# Editing a helical minibinder against a Paenibacillus DUF3024 protein

The target is a DUF3024 domain-containing protein from Paenibacillus, possibly just one domain of it: MDDFTKKRIQKIMNNYTENALPEHIKSQIKVGYKIRGNNVTLFQERQAFRSDQWVQLPIAQFRLAENVWKVYWQDSKNKWHFVDDIEPSENFEAQLEIVNNGHNGVFMLY

The starting binder has 81 residues: MTLKELKEEKTELQEELTELVKDYKEKISDESYAEFEQLSDQYHYFIKLYKEGKFKYKAVAESRVDKMNDLIAKMKEEINQ

Backbone model:
């Protein structure tokens, strides 16, 4: 994606991930994101069982193609699937809001 | 299945995880364990929604138990590698 779009997404996602979780949850679980190419991946992070590291667990992925954002979920084999009842949209914030609200249990922050 | 049966299955999976960890902690990946914790948290949330009258979430909770069952099988494979 172009630098203008990337910076816009970074601003949205920085604000979102800093504010997504209730304070009493933030001590145990974190939410973060990564941008790679045209893909924005939202993660839950939990402390690792055997180390002081954090384990990243994907929640959702937003893919930009032809000026629209498609929402994807990840199966148990780490394969990404388009969520076909979420219409592609130019509005990233609308897609993020659908994921934030859970979409009938497809997505969950914590 | 009934809510009672679902809760019994979740409890059995949790007990099985406990036994695997007791004997094979070093062979279970951090990713698999963290995923089980996440699925368990989600299960409890959806059971809460079901008890609040949002009845469609029983099936969602059942899906999470199914995924926990698959994950236990994956952990057993990790132990045998």
């Amino acid at each position: 994606m172009d630098d203008f779009t990337k910076k816009r997404i970074q601003k949205i996602m920085n604000n979102y991930t800093e504010n997504a979780l209730p304070e009493h949850i933030k001590s145990q679980i974190k939410v973060g994101y990564k941008i790679r190419g045209n893909n924005v991946t939202l993660f839950q992070e939990r402390q690792a069982f055997r180390s002081d590291q954090w384990v990243q667990l994907p929640i959702a992925q937003f893919r930009l193609a032809e000026n629209v954002w498609k929402v994807y979920w990840q199966d148990s084999k780490n394969k990404w699937h388009f969520v076909d009842d979420i219409e592609p949209s130019e509005n990233f914030e609308a897609q993020l809001e659908i994921v934030n609200n859970g979409h009938n249990g497809v997505f969950m922050l914590y | 299945m009934t809510l009672k049966e679902l809760k019994e299955e979740k409890t059995e999976l949790q007990e099985e995880l406990t036994e695997l960890v007791k004997d094979y902690k070093e062979k279970i990946s951090d990713e698999s364990y963290a995923e089980f914790e996440q699925l368990s948290d989600q299960y409890h949330y959806f059971i809460k929604l079901y008890k609040e009258g949002k009845f469609k979430y029983k099936a969602v909770a059942e899906s999470r138990v199914d995924k926990m069952n698959d994950l236990i099988a994956k952990m057993k494979e990790e132990i045998n590698q």

The site combines target strands carrying Q44, R46, V55 and L57 with loops carrying F49, R50, N104, G105 and M108. The binder meets it mainly through helix 2 and the flanking loops. All structures and outcomes here are computed rather than measured, so real binding may differ. Each variant is built on and compared with the incumbent, the best design so far.

## 1. K25F and Y33I

Binder K25, in the first loop, and Y33, in helix 2, both rest against target F49, and K25 also makes a backbone hydrogen bond to target R50. Replacing both is predicted to be strongly deleterious. The complex has no reliable pose, and the two edits' effects cannot be separated.

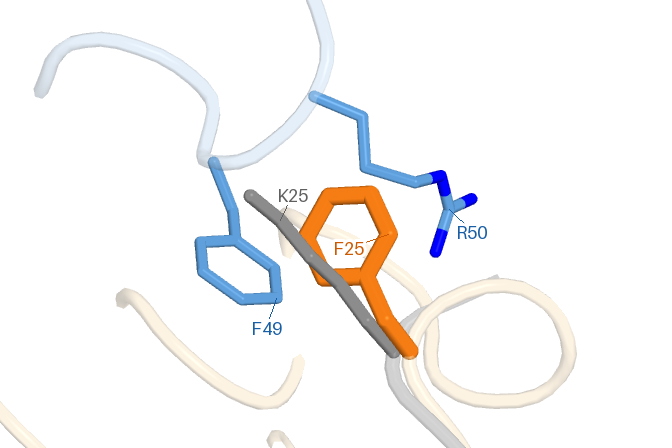
K25F overlaid on the earlier pose near target F49 and R50, with the old side chain gray, the new one orange and target residues blue. Throughout, dashed lines are the polar contacts of just the one model drawn; a bond that most other predictions lack is treated as absent in the text.

## 2. K25P

Here only K25, with its contacts to target F49 and R50, changes. Proline is predicted to weaken binding greatly in this background. It restricts the backbone, but without a trustworthy pose the cause is unclear.

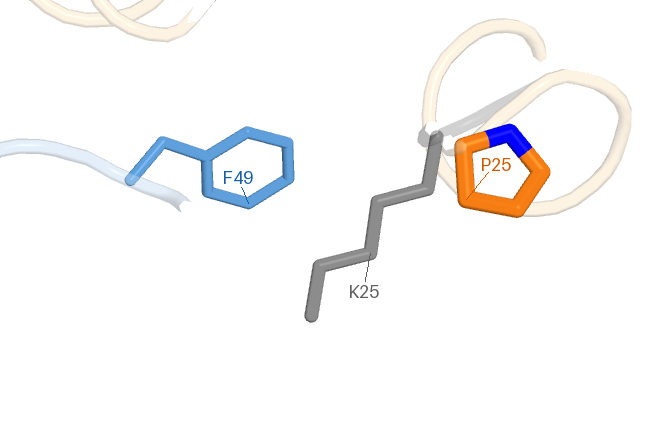
K25P overlaid on the earlier pose beside target F49.

## 3. Q38R

Binder Q38, in helix 2, hydrogen-bonds to target Q44 and packs against both it and L57. Arginine is predicted to be very deleterious, and no convincing complex forms. A longer, positive side chain may be unwelcome so near target R46.

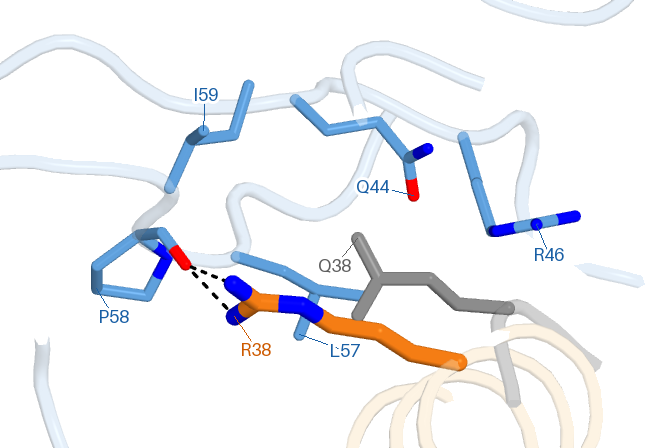
Q38R with target Q44, R46, L57, P58 and I59.

## 4. E37R

In helix 2, binder E37 forms a salt bridge with target R46. Reversing its charge is predicted to weaken binding sharply. The pose becomes uncertain, plausibly because the two arginines repel each other.

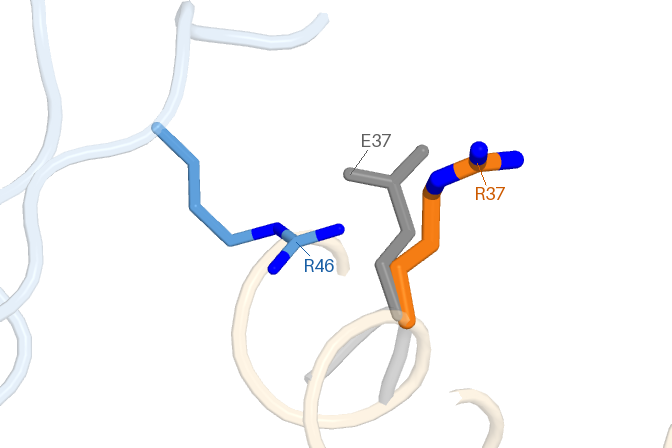
E37R overlaid on the earlier pose beside target R46.

## 5. Y33F

This edit removes just the hydroxyl from binder Y33, which leans on target F49. The predicted effect is highly deleterious, again with no dependable pose. The hydroxyl may matter, although it makes no hydrogen bond to the target that would explain this.

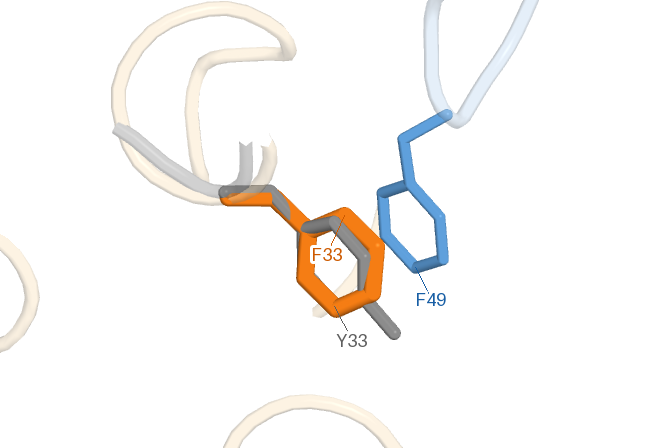
Y33F overlaid on the earlier pose beside target F49.

## 6. E35K

Binder E35, in helix 2, only grazes target L57. Lysine is predicted to be beneficial, and E35K enters the incumbent. K35 now packs against that leucine, perhaps because its long hydrocarbon stem suits a nonpolar neighbor.

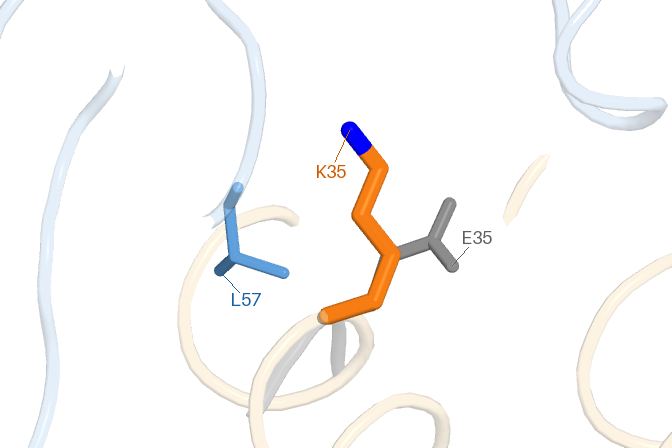
E35K beside target L57.

## 7. I28K

Binder I28, in the first loop, hydrogen-bonds to target R50 through the backbone. Lysine is predicted to weaken binding substantially. K28 hardly reaches R50, and the binder shifts: its Y57 gains target D85 and H103, while its F46 loses target G105 and M108. Added positive charge near R50 may unsettle the loop.

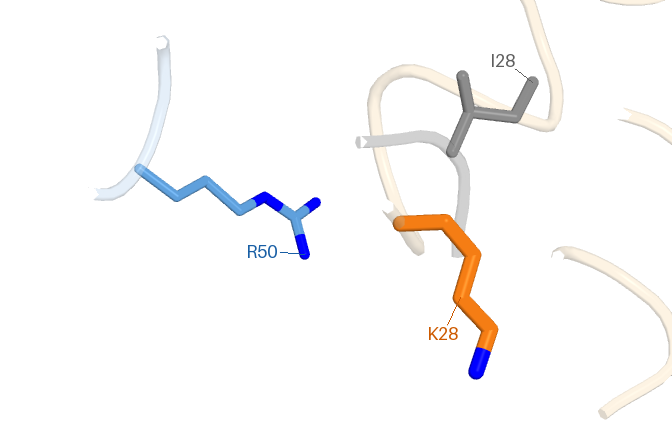
I28K near target R50, with the old binder overlaid on the new pose.

## 8. K25P with K35 present

Binder K25 still touches target F49 and makes its backbone hydrogen bond to R50. This time proline is predicted to strengthen binding greatly, and it joins the incumbent.

P25 keeps the hydrogen bond but gives up F49. In the shifted pose, binder E37, D41 and Y45 gain packing against target R46, M108 and G105 respectively, while binder F46 loses target G105 and M108. Proline may stiffen the loop in a useful shape. Only E35K separates this design from variant 2, so the effect evidently depends on context.

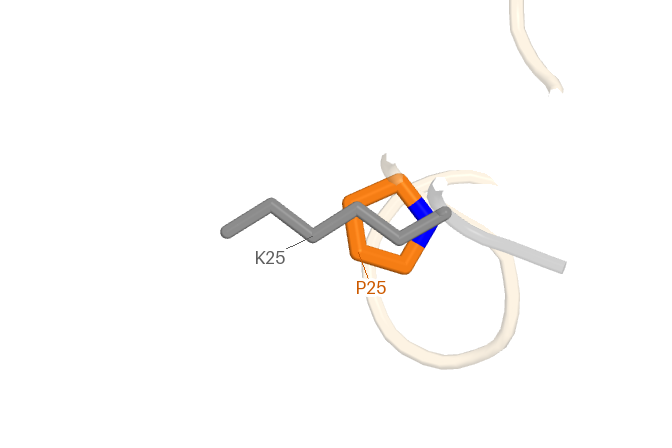
K25P with the old binder overlaid on the new pose, and no target residue close enough to draw.

## 9. Q38R with P25 and K35 present

Binder Q38 now hydrogen-bonds to target Q44 and packs against L57. Arginine is once more predicted to be strongly deleterious. R38 touches target Q44, R46 and L57 and hydrogen-bonds to the backbone of L57 and P58. However, the binder moves, its D30 loses a hydrogen bond to target R50, and its A34 and E37 stop packing against target R46. Fitting in the arginine seems to cost more than its contacts return.

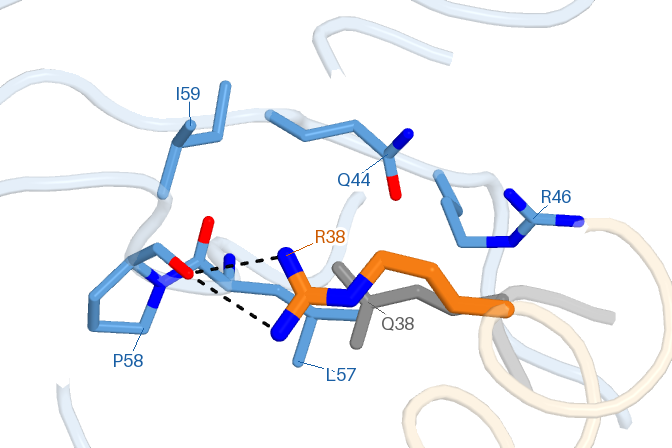
Q38R among target Q44, R46, L57, P58 and I59.

## 10. D41N

Binder D41, in helix 2, forms a salt bridge with target R46 and touches M108. Its neutral amide counterpart is predicted to weaken binding severely, leaving no credible pose. The charge is gone, but this variant cannot show whether that or the amide itself is responsible.

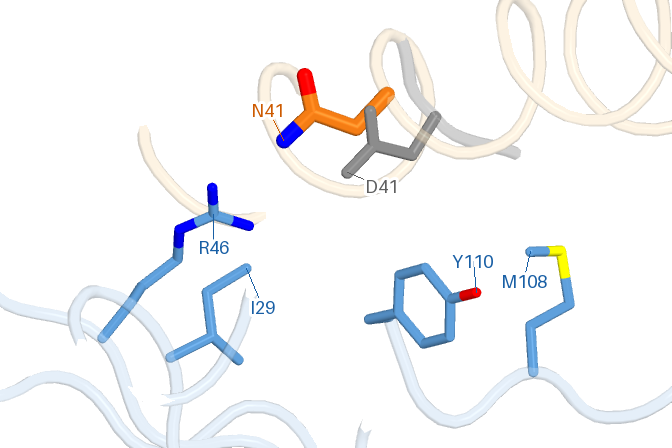
D41N with target I29, R46, M108 and Y110.

## 11. K67R

From helix 3, binder K67 hydrogen-bonds to the backbone of target Q74 and rests against S76. Arginine is predicted to be deleterious. It only brushes those residues, and binder D30 and Y57 lose contacts with target R50 and H103 respectively. The broad guanidinium group may fit less well than lysine's compact amine.

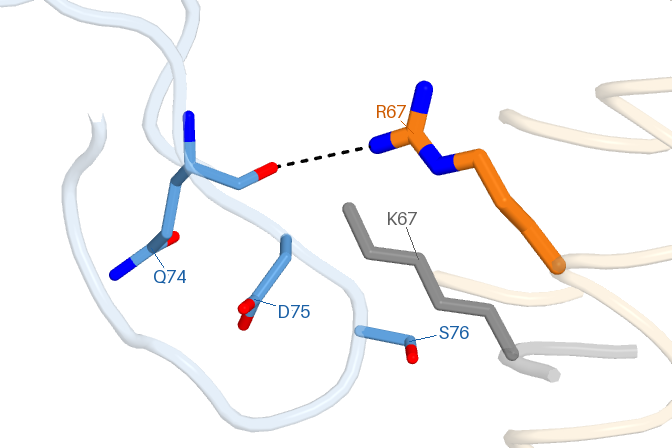
K67R near target Q74, D75 and S76.

## 12. Y45N and K74R

Binder Y45, in helix 2, lies against target G105 and M108, while binder K74, in helix 3, has no lasting target contact. Together the edits are predicted to strengthen binding, and both are carried forward. N45 keeps only M108, and R74 stays off the interface. A smaller residue at 45 might ease the fit, but neither edit is tested alone.

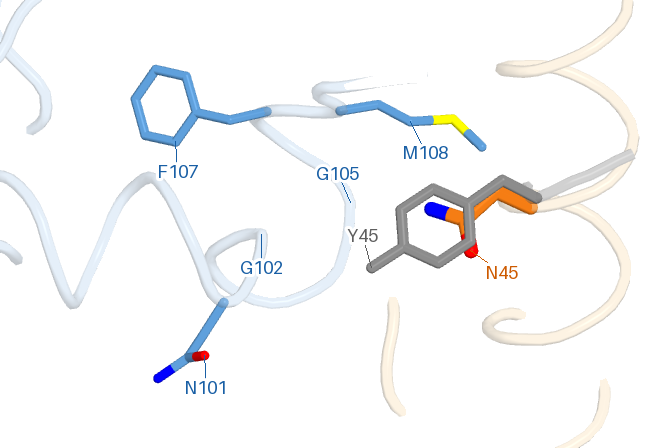
Y45N near target N101, G102, G105, F107 and M108.

## 13. D41S

Serine replaces binder D41, which still contacts target R46 and M108. The change is predicted to be neutral, so the incumbent stays. S41 hydrogen-bonds to the backbone of target Y110, and binder Q38 regains packing against target Q44, which may offset the lost salt bridge. Charge loss alone is thus an unlikely explanation for D41N, although the backgrounds differ.

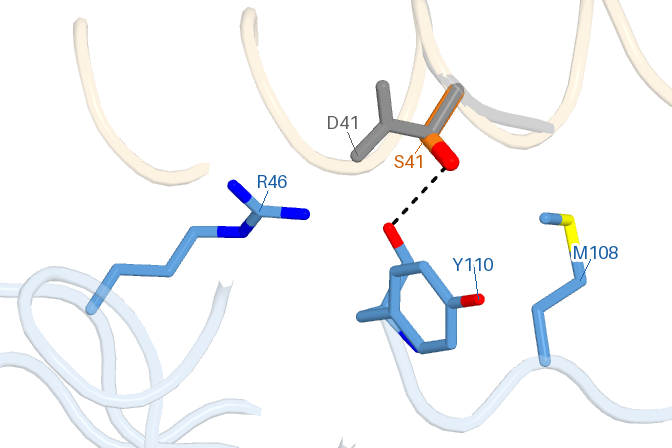
D41S with target R46, M108 and Y110.

## 14. E37Y

Binder E37 both packs against target R46 and pairs with its charge. Tyrosine is predicted to be neutral and is not kept. Y37 preserves the packing, and an aromatic ring against arginine may stand in for the salt bridge.

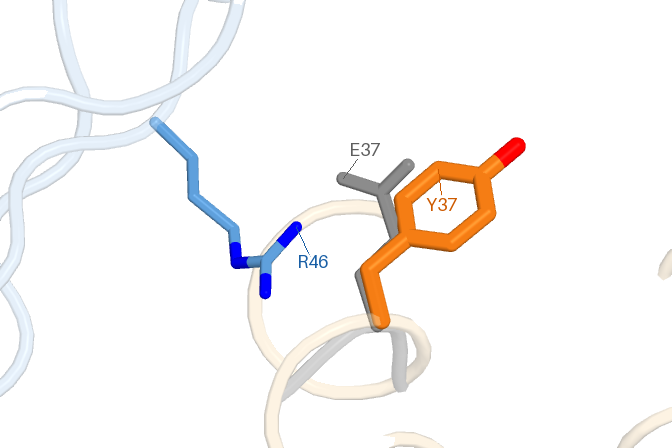
E37Y beside target R46.

## 15. F55Q

Binder F55, in the second loop, covers target G105. Glutamine is predicted to weaken binding. Q55 makes no persistent contact and the binder shifts, gaining packing at target V55 and L57 but losing hydrogen bonds to F49 and R50. The flat ring probably suits the exposed glycine backbone better than a flexible amide does.

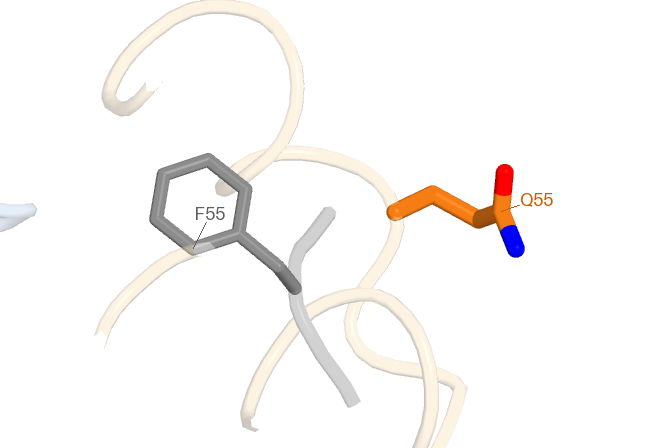
F55Q with the old binder overlaid on the new pose, and no target residue close enough to draw.

## 16. E26D

Binder E26, in the first loop, makes a backbone hydrogen bond to target R50. Shortening it to aspartate is predicted to be neutral, and the incumbent stands. D26 forms a salt bridge with R50 instead, apparently an even trade.

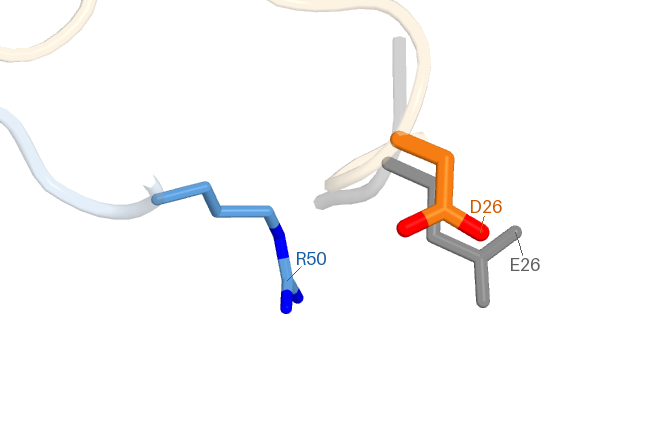
E26D beside target R50.

## 17. K27D

Binder K27, in the same loop, makes only glancing contact with target R50. Aspartate is predicted to be highly deleterious. D27 finds no steady partner, and binder E26 loses its hydrogen bond to R50. Although the charge looks complementary, aspartate may change the loop's shape.

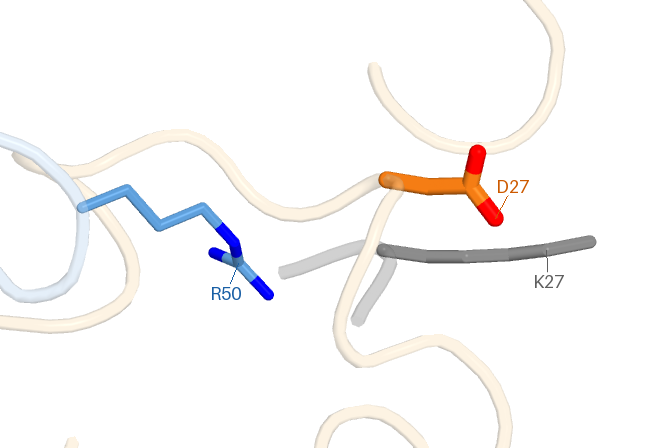
K27D near target R50.

## The final design

The best design is variant 12, carrying K25P, E35K, Y45N and K74R. It has a confidently modelled interface and is predicted to bind much more strongly than the start.

Its sequence is: MTLKELKEEKTELQEELTELVKDYPEKISDESYAKFEQLSDQYHNFIKLYKEGKFKYKAVAESRVDKMNDLIARMKEEINQ

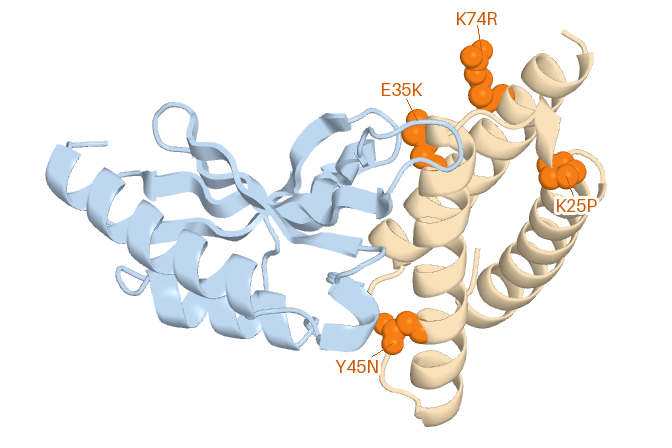
The final complex, with the target pale blue, the binder pale orange and side chains that differ from the start as orange spheres.

## What this target wants

The predictions favor a first loop shaped to meet target R50, held by backbone hydrogen bonds from binder E26 and I28, with D30 adding a salt bridge. Proline at binder position 25 helps, but only in the background containing K35.

In helix 2, they favor acidic E37 and D41 facing target R46, though tyrosine at 37 or serine at 41 does about as well. Binder Q38 rests against target L57, and N45 against target M108.

Farther along, the favored design sets aromatic F55 on target G105 and Y57 against target D85 and H103. In helix 3, binder A59, V60 and S63 pack against target W73, while R64 and K67 hydrogen-bond to the target backbone. Of these, only F55 and K67 are tested by edits.

The predictions argue against arginine at binder positions 37, 38 and 67, lysine at 28, aspartate at 27, asparagine at 41 and glutamine at 55. Replacing Y33 also fares poorly in the starting background. Even a conservative swap, or one that adds local contacts, needs judging by its effect on the whole interface.